The starting design is an 80-residue minibinder that lays an N-terminal loop and two helices against its target, a TlpA family protein disulfide reductase from a Gammaproteobacteria bacterium.

Target sequence: MVLLLITACSDQQPQNTPENETSQAEFLFLDGNSGSLADLNGKWTFLNFWSISCPPCYKEMPDLVKLYDEFQSEHFELIGVAMSYDRPDLVIDTKEKYQLNYPISLDLNNEINQRFGPVEMIPTTVLLAPDGQIVKKHVGLITYQQLKTMLLETRAAYNKEI

Starting sequence: MIKLTKEEKEEYLKTMKEDIEEAWDEMIKKGVDNLEDMEILLDYIRFYRKTLKKQGNHKDDKEFEKVEKNLEKMIEKEKQ

Predicted structure:
Amino acid sequence: MVLLLITACSDQQPQNTPENETSQAEFLFLDGNSGSLADLNGKWTFLNFWSISCPPCYKEMPDLVKLYDEFQSEHFELIGVAMSYDRPDLVIDTKEKYQLNYPISLDLNNEINQRFGPVEMIPTTVLLAPDGQIVKKHVGLITYQQLKTMLLETRAAYNKEI
Amino acid sequence: MIKLTKEEKEEYLKTMKEDIEEAWDEMIKKGVDNLEDMEILLDYIRFYRKTLKKQGNHKDDKEFEKVEKNLEKMIEKEKQ
């Protein structure tokens, strides 16, 4: 008695893709420490995708520095994600030259970009809620005021759902 | 994955074009003898043109090819 139902659901893949890939993406910070997306739980997080070869990315760096200086806390994070094609030594030089005060992660295996993108255009800034969901995205140059407004309005709306 | 709308792509390109034009005007106001500013602007124009090509905007790419070549000539003259 043995009719195995072989009938395809049209999308027959036997679990060859981990559903929880987000929790396994690793940040690789310039100081050599690793982090995971799970380390961001409980924080409002901007991910800023940029490249050493991206002139508009440099133009927004002062605004990102200002935002981080104002909002850095146990409940807020900003991570600059250097695109996978950037040489690590040049990313390090850039952080030092422009005195970036926020964490910079490499993405040499492209896993962060693929999880939260892939971004078509840089710079791109993504806002994560404390549960790790993408709740806002901005493509292109972003100002301090746009970052601040995005954070505060989104956080206020999120808290009302409680 | 979130795909960009046509309007988002157009706004992205518009913002870069405006930023390049502002940087060009500032370069002219300061005088065309600041080699570092010229080279930074040239890199931005090249980045913009690469983006235009990816988006299939060949008309504006052709226009900015002329802008790029003119700036390259200005840089070469300043190096002499």
């Amino acid at each position: 008695m043995v009719l195995l139902l072989i009938t395809a659901c049209s999308d027959q893949q036997p679990q060859n893709t981990p559903e929880n890939e987000t929790s396994q993406a690793e940040f690789l910070f310039l100081d050599g420490n690793s982090g995971s997306l799970a380390d961001l739980n409980g924080k409002w997080t901007f991910l800023n995708f940029w490249s050493i070869s991206c002139p508009p990315c440099y133009k927004e760096m002062p605004d990102l520095v200002k935002l981080y200086d104002e909002f850095q806390s146990e409940h807020f994070e900003l991570i600059g994600v250097a695109m996978s094609y950037d040489r690590p030594d040049l990313v390090i030089d850039t952080k030092e030259k422009y005195q970036l005060n926020y964490p910079i992660s490499l993405d040499l295996n492209n896993e962060i970009n693929q999880r939260f993108g892939p971004v078509e255009m840089i710079p791109t800034t993504v806002l994560l809620a404390p549960d790790g969901q993408i709740v806002k995205k901005h493509v292109g140059l972003i100002t301090y005021q746009q970052l601040k407004t995005m954070l505060l309005e989104t956080r206020a709306a999120y808290n009302k759902e409680i | 994955m979130i795909k960009l709308t046509k309007e988002e792509k157009e706004e992205y390109l518009k913002t870069m074009k405006e930023d390049i034009e502002e940087a060009w005007d500032e370069m002219i106001k300061k005088g065309v003898d600041n080699l570092e500013d010229m080279e930074i602007l040239l890199d931005y124009i090249r980045f913009y043109r690469k983006t235009l090509k990816k988006q299939g905007n060949h008309k504006d790419d052709k226009e900015f090819e002329k802008v790029e070549k003119n700036l390259e000539k200005m840089i070469e003259k300043e190096k002499q």

In the binder's loop, I2 rests on target K137, and L4 on target E120, M121 and V139. From the first helix, Y12 lies against target M121, I122, V139 and G140, while K9 and D19 form salt bridges with target E120 and K59, respectively. From the second, Y44 and F47 cover target P55 and P56. All structures, and all judgments of stronger, weaker or unchanged binding, are computed rather than measured. Each mutant is compared with the parent sequence, the best design so far.

The first mutant is E8K, which I'd call a heavy loser for predicted binding. The glutamate, on the first helix, only grazes target K137, yet with lysine there the binder cannot be placed reliably. Repulsion between the two lysines is a plausible cause.

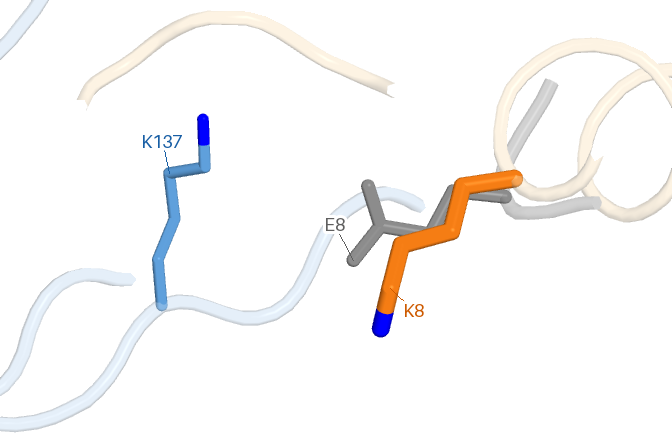
E8K near target K137, with the old side chain gray, the new one orange and target residues blue. Throughout, dashed lines are the polar contacts of just the one model drawn; the description keeps to bonds found in a majority of the models.

Combining K9R and D19K in the first helix strongly disfavors predicted binding. Both original residues form salt bridges, and the mutant has no dependable pose. Arginine keeps the charge at position 9, whereas K19 would face target K59 with a like charge. That makes D19K the likelier culprit, though the pair cannot prove it.

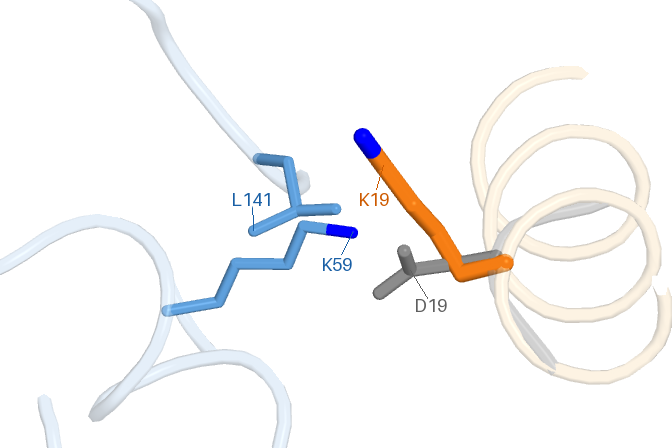
D19K laid onto the parent's pose, with target K59 and L141.

Once K9P and D19A are made, the binder is expected to grip far more loosely. Neither new side chain can form a salt bridge, and proline may also disrupt the helix. No convincing complex emerges, and the two effects cannot be separated.

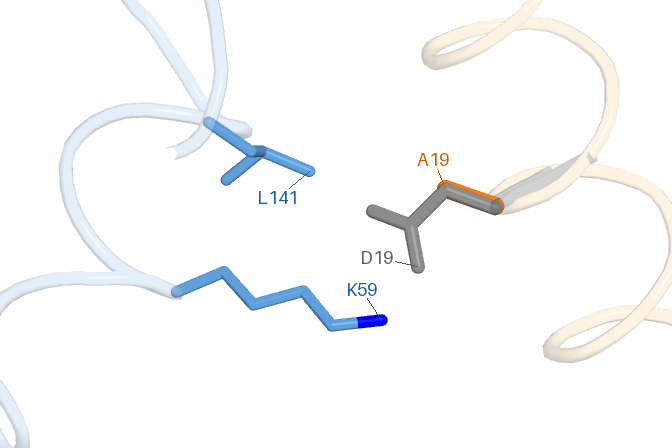
D19A superimposed on the parent's pose, beside target K59 and L141.

I'd call L4F, in the loop, a predicted winner. Phenylalanine keeps leucine's contacts with target M121 and V139 and trades E120 for V119, so the larger ring probably fills this nonpolar patch better. Binder I2 gains packing against target F116 and V126 and a backbone hydrogen bond to F116, although binder T15 and Q55 lose their contacts. This mutant becomes the parent sequence.

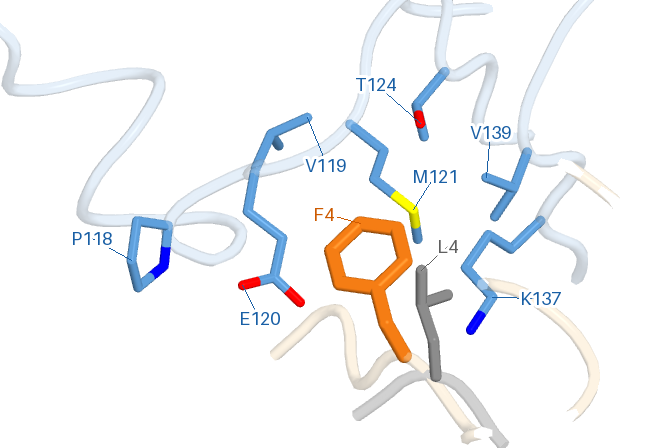
L4F among target V119, E120, M121 and V139.

Together, I2L in the loop and T15Q in the first helix favor predicted binding. L2 retains isoleucine's contacts and adds the nonpolar target I134. Threonine had no stable partner, whereas the longer glutamine reaches target L141 and hydrogen bonds to its backbone. Either substitution could account for the gain, and both are carried forward.

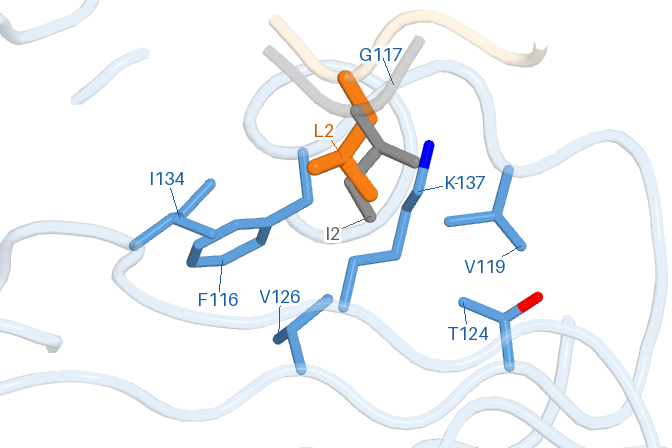
I2L with target F116, V126, I134 and K137.

With the reversion F4L, the modelled grip becomes far looser. Leucine still touches target E120, M121 and V139 but gives up V119 and K137. A new backbone hydrogen bond to target E120, and binder Q55's return to target M121, apparently cannot make up for the ring's broad coverage. F4 stays.

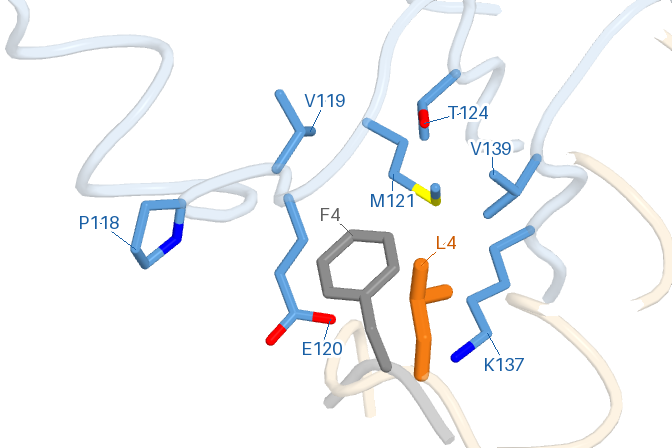
F4L with target V119, E120, M121, K137 and V139.

I'd call I40F, on the second helix, a winner for computed binding. Isoleucine makes no lasting contact, while phenylalanine lies against target P55, Y58 and K59. Proline and tyrosine rings and the hydrocarbon stem of lysine all suit an aromatic partner, which likely explains the gain. F40 joins the parent sequence.

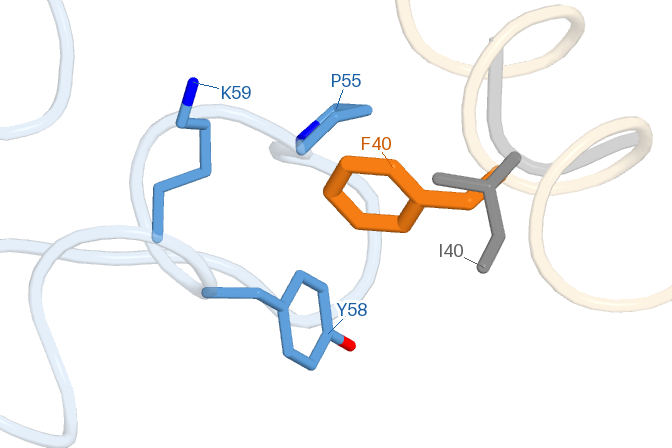
I40F beside target P55, Y58 and K59.

Placing D19L in the first helix disfavors predicted binding. Leucine touches target K59 and L141, and binder M16 picks up target P56, but the salt bridge is gone and binder F40 loses target Y58 and K59. The new packing seems not to cover those combined losses.

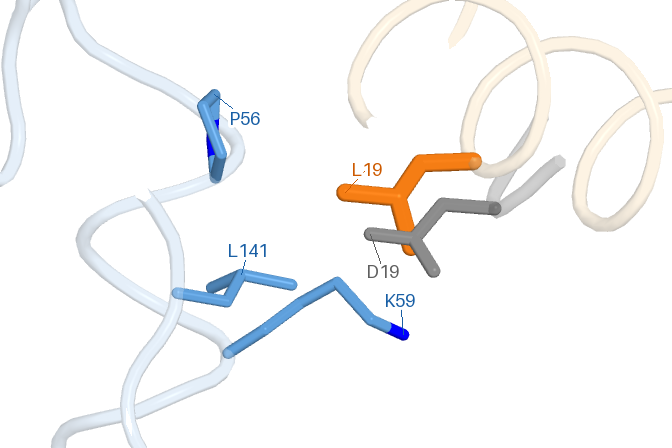
D19L with target P56, K59 and L141.

Once F40R and D43E are made in the second helix, the binder is predicted to hold on much more weakly. Arginine keeps none of the ring's contacts with target P55, Y58 and K59, while either acid at position 43 merely brushes target P55. Losing the ring is the likelier cause, although neither substitution is tested alone.

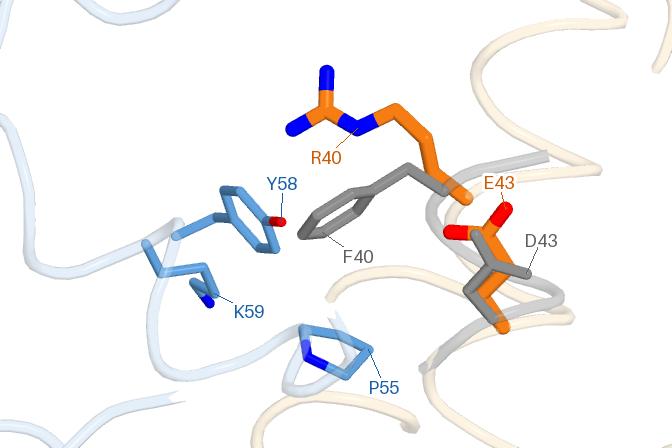
F40R and D43E near target P55, Y58 and K59.

I'd call L2N a loser for predicted binding. Loop residue L2 lies on target F116, G117, V126, I134 and K137, a largely nonpolar surface that probably offers a small polar amide little. Asparagine finds no lasting contact, and binder K9 also loses its salt bridge to target E120.

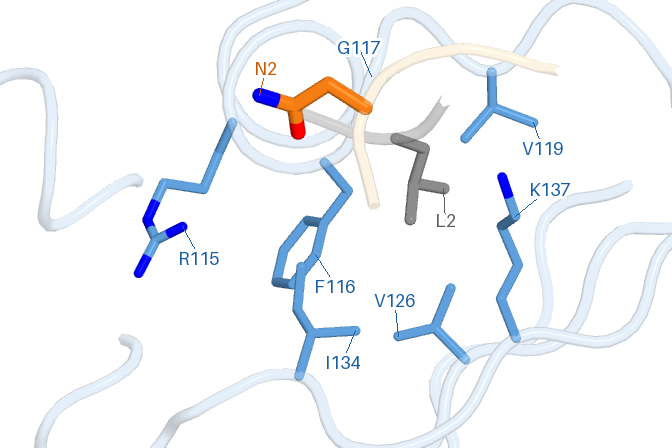
L2N with target F116, G117, V126, I134 and K137.

In the first helix, Q15L has a roughly neutral influence on predicted binding. Glutamine's packing and hydrogen bond with target L141 both disappear, and leucine replaces neither. The contacts do not explain why this costs so little. The parent sequence keeps Q15.

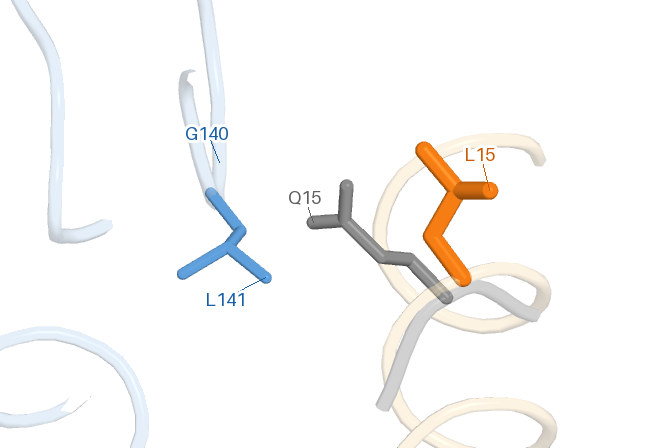
Q15L beside target G140 and L141.

After D19Q, the binder is expected to grip about as tightly as the parent sequence. Glutamine rests against target K59 without a salt bridge, and binder M1 gains a contact with target R115. The charge therefore seems dispensable, and leucine may have fared worse here because it is nonpolar or because it disturbed binder F40. D19 is retained.

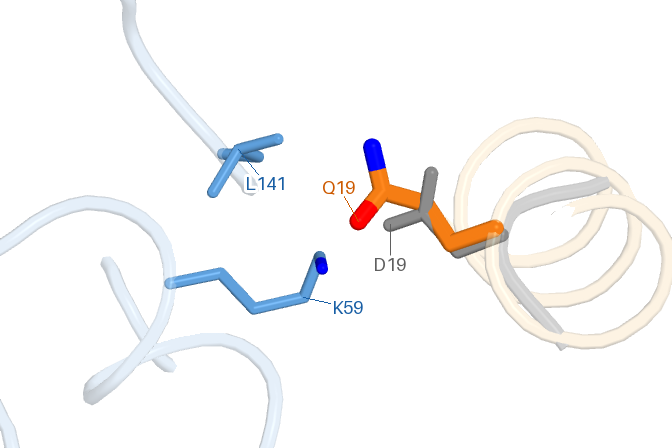
D19Q beside target K59 and L141.

I'd call Y12E a predicted loser by a wide margin. Glutamate still touches target M121 and G140, but loses I122 and V139, along with tyrosine's hydrogen bond to the I122 backbone. Binder F4, Q15 and F40 each lose an interaction too, though F4 gains target T124. A carboxylate probably sits poorly on this nonpolar surface.

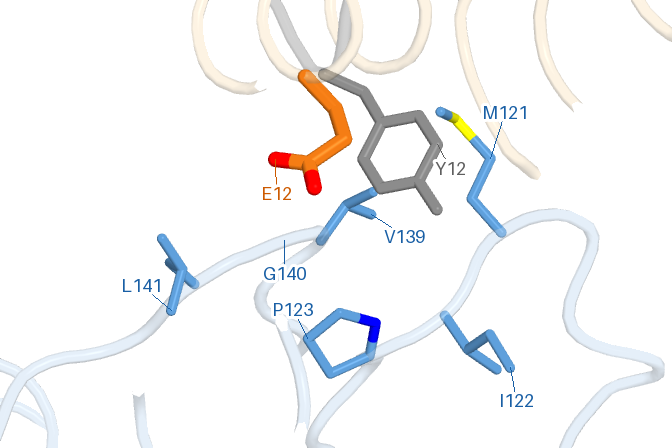
Y12E among target M121, I122, V139 and G140.

Pairing K3I in the loop with E8D in the first helix favors computed binding. Position 3 keeps its backbone hydrogen bond to target K137. In this parent E8 already forms a salt bridge with that lysine, and the shorter aspartate preserves it while adding target V139. Binder F4 gains target T124, while its contact with target E120 and the K9 salt bridge are lost. Closer packing may help, but the credit cannot be divided. Both substitutions enter the parent sequence.

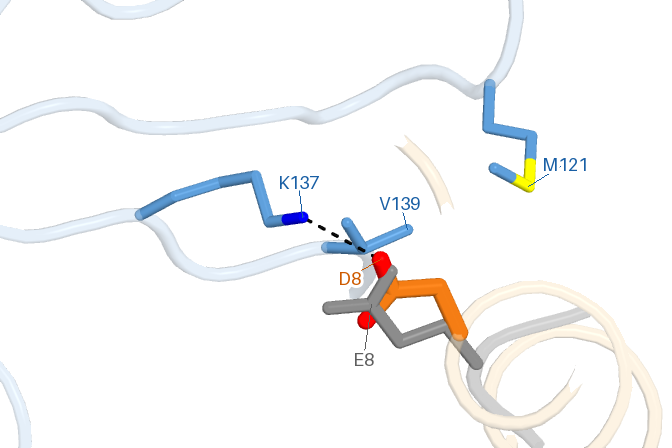
E8D with target M121, K137 and V139.

Once D8W and D19Y are made, the predicted grip is far looser. Bulky aromatics replace the acids that pair with target K137 and K59, and the binder has no reliable placement. Lost charge pairing, crowding or both could be responsible, at either position.

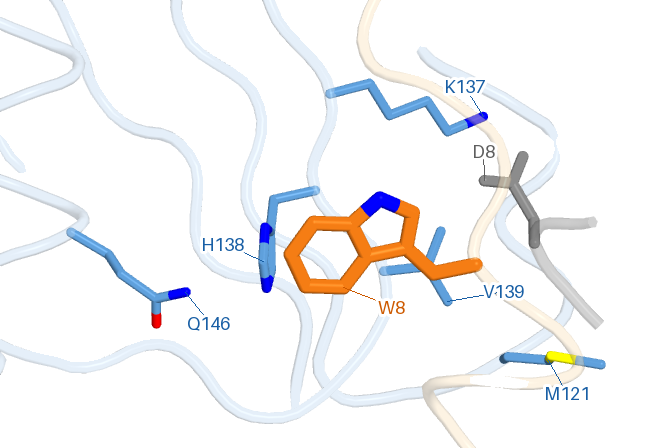
D8W near target M121, K137, H138 and V139.

The best design overall carries I2L, K3I, L4F, E8D, T15Q and I40F. It is predicted to bind far better than the start, with a confidently modelled interface.

Final sequence: MLIFTKEDKEEYLKQMKEDIEEAWDEMIKKGVDNLEDMEFLLDYIRFYRKTLKKQGNHKDDKEFEKVEKNLEKMIEKEKQ

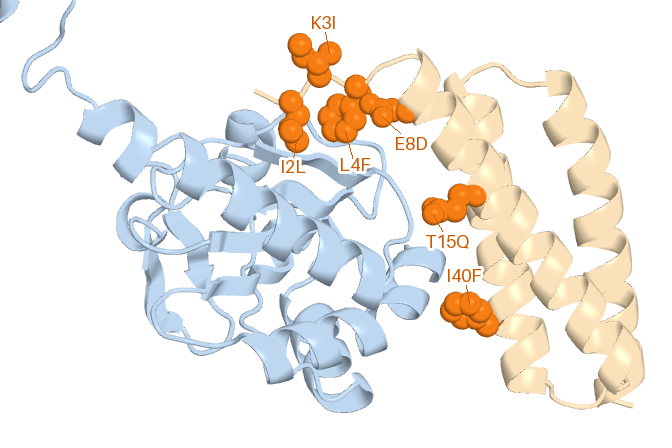
The final complex, with the target pale blue, the binder pale orange and side chains that differ from the start as orange spheres.

Against this target, the predictions favor nonpolar and aromatic side chains at four binder positions. Leucine at 2 covers target F116, V126 and I134, and phenylalanine at 4 spans target V119, M121 and V139. Tyrosine at 12 combines packing with a hydrogen bond to the backbone of target I122. Phenylalanine at 40 meets target P55, Y58 and K59, alongside binder Y44 and F47, which are never varied.

Around these anchors, the predictions favor an acid at binder position 8, facing target K137, and aspartate or glutamine at 19, facing target K59. Position 15 accepts glutamine or leucine. They argue against asparagine at 2, a smaller side chain at 4, lysine at 8, an acid at 12 and leucine at 19. More tentatively, because the evidence comes from paired substitutions, they discourage positive charges facing target K59, proline in the first helix, and bulky rings in place of the two acids.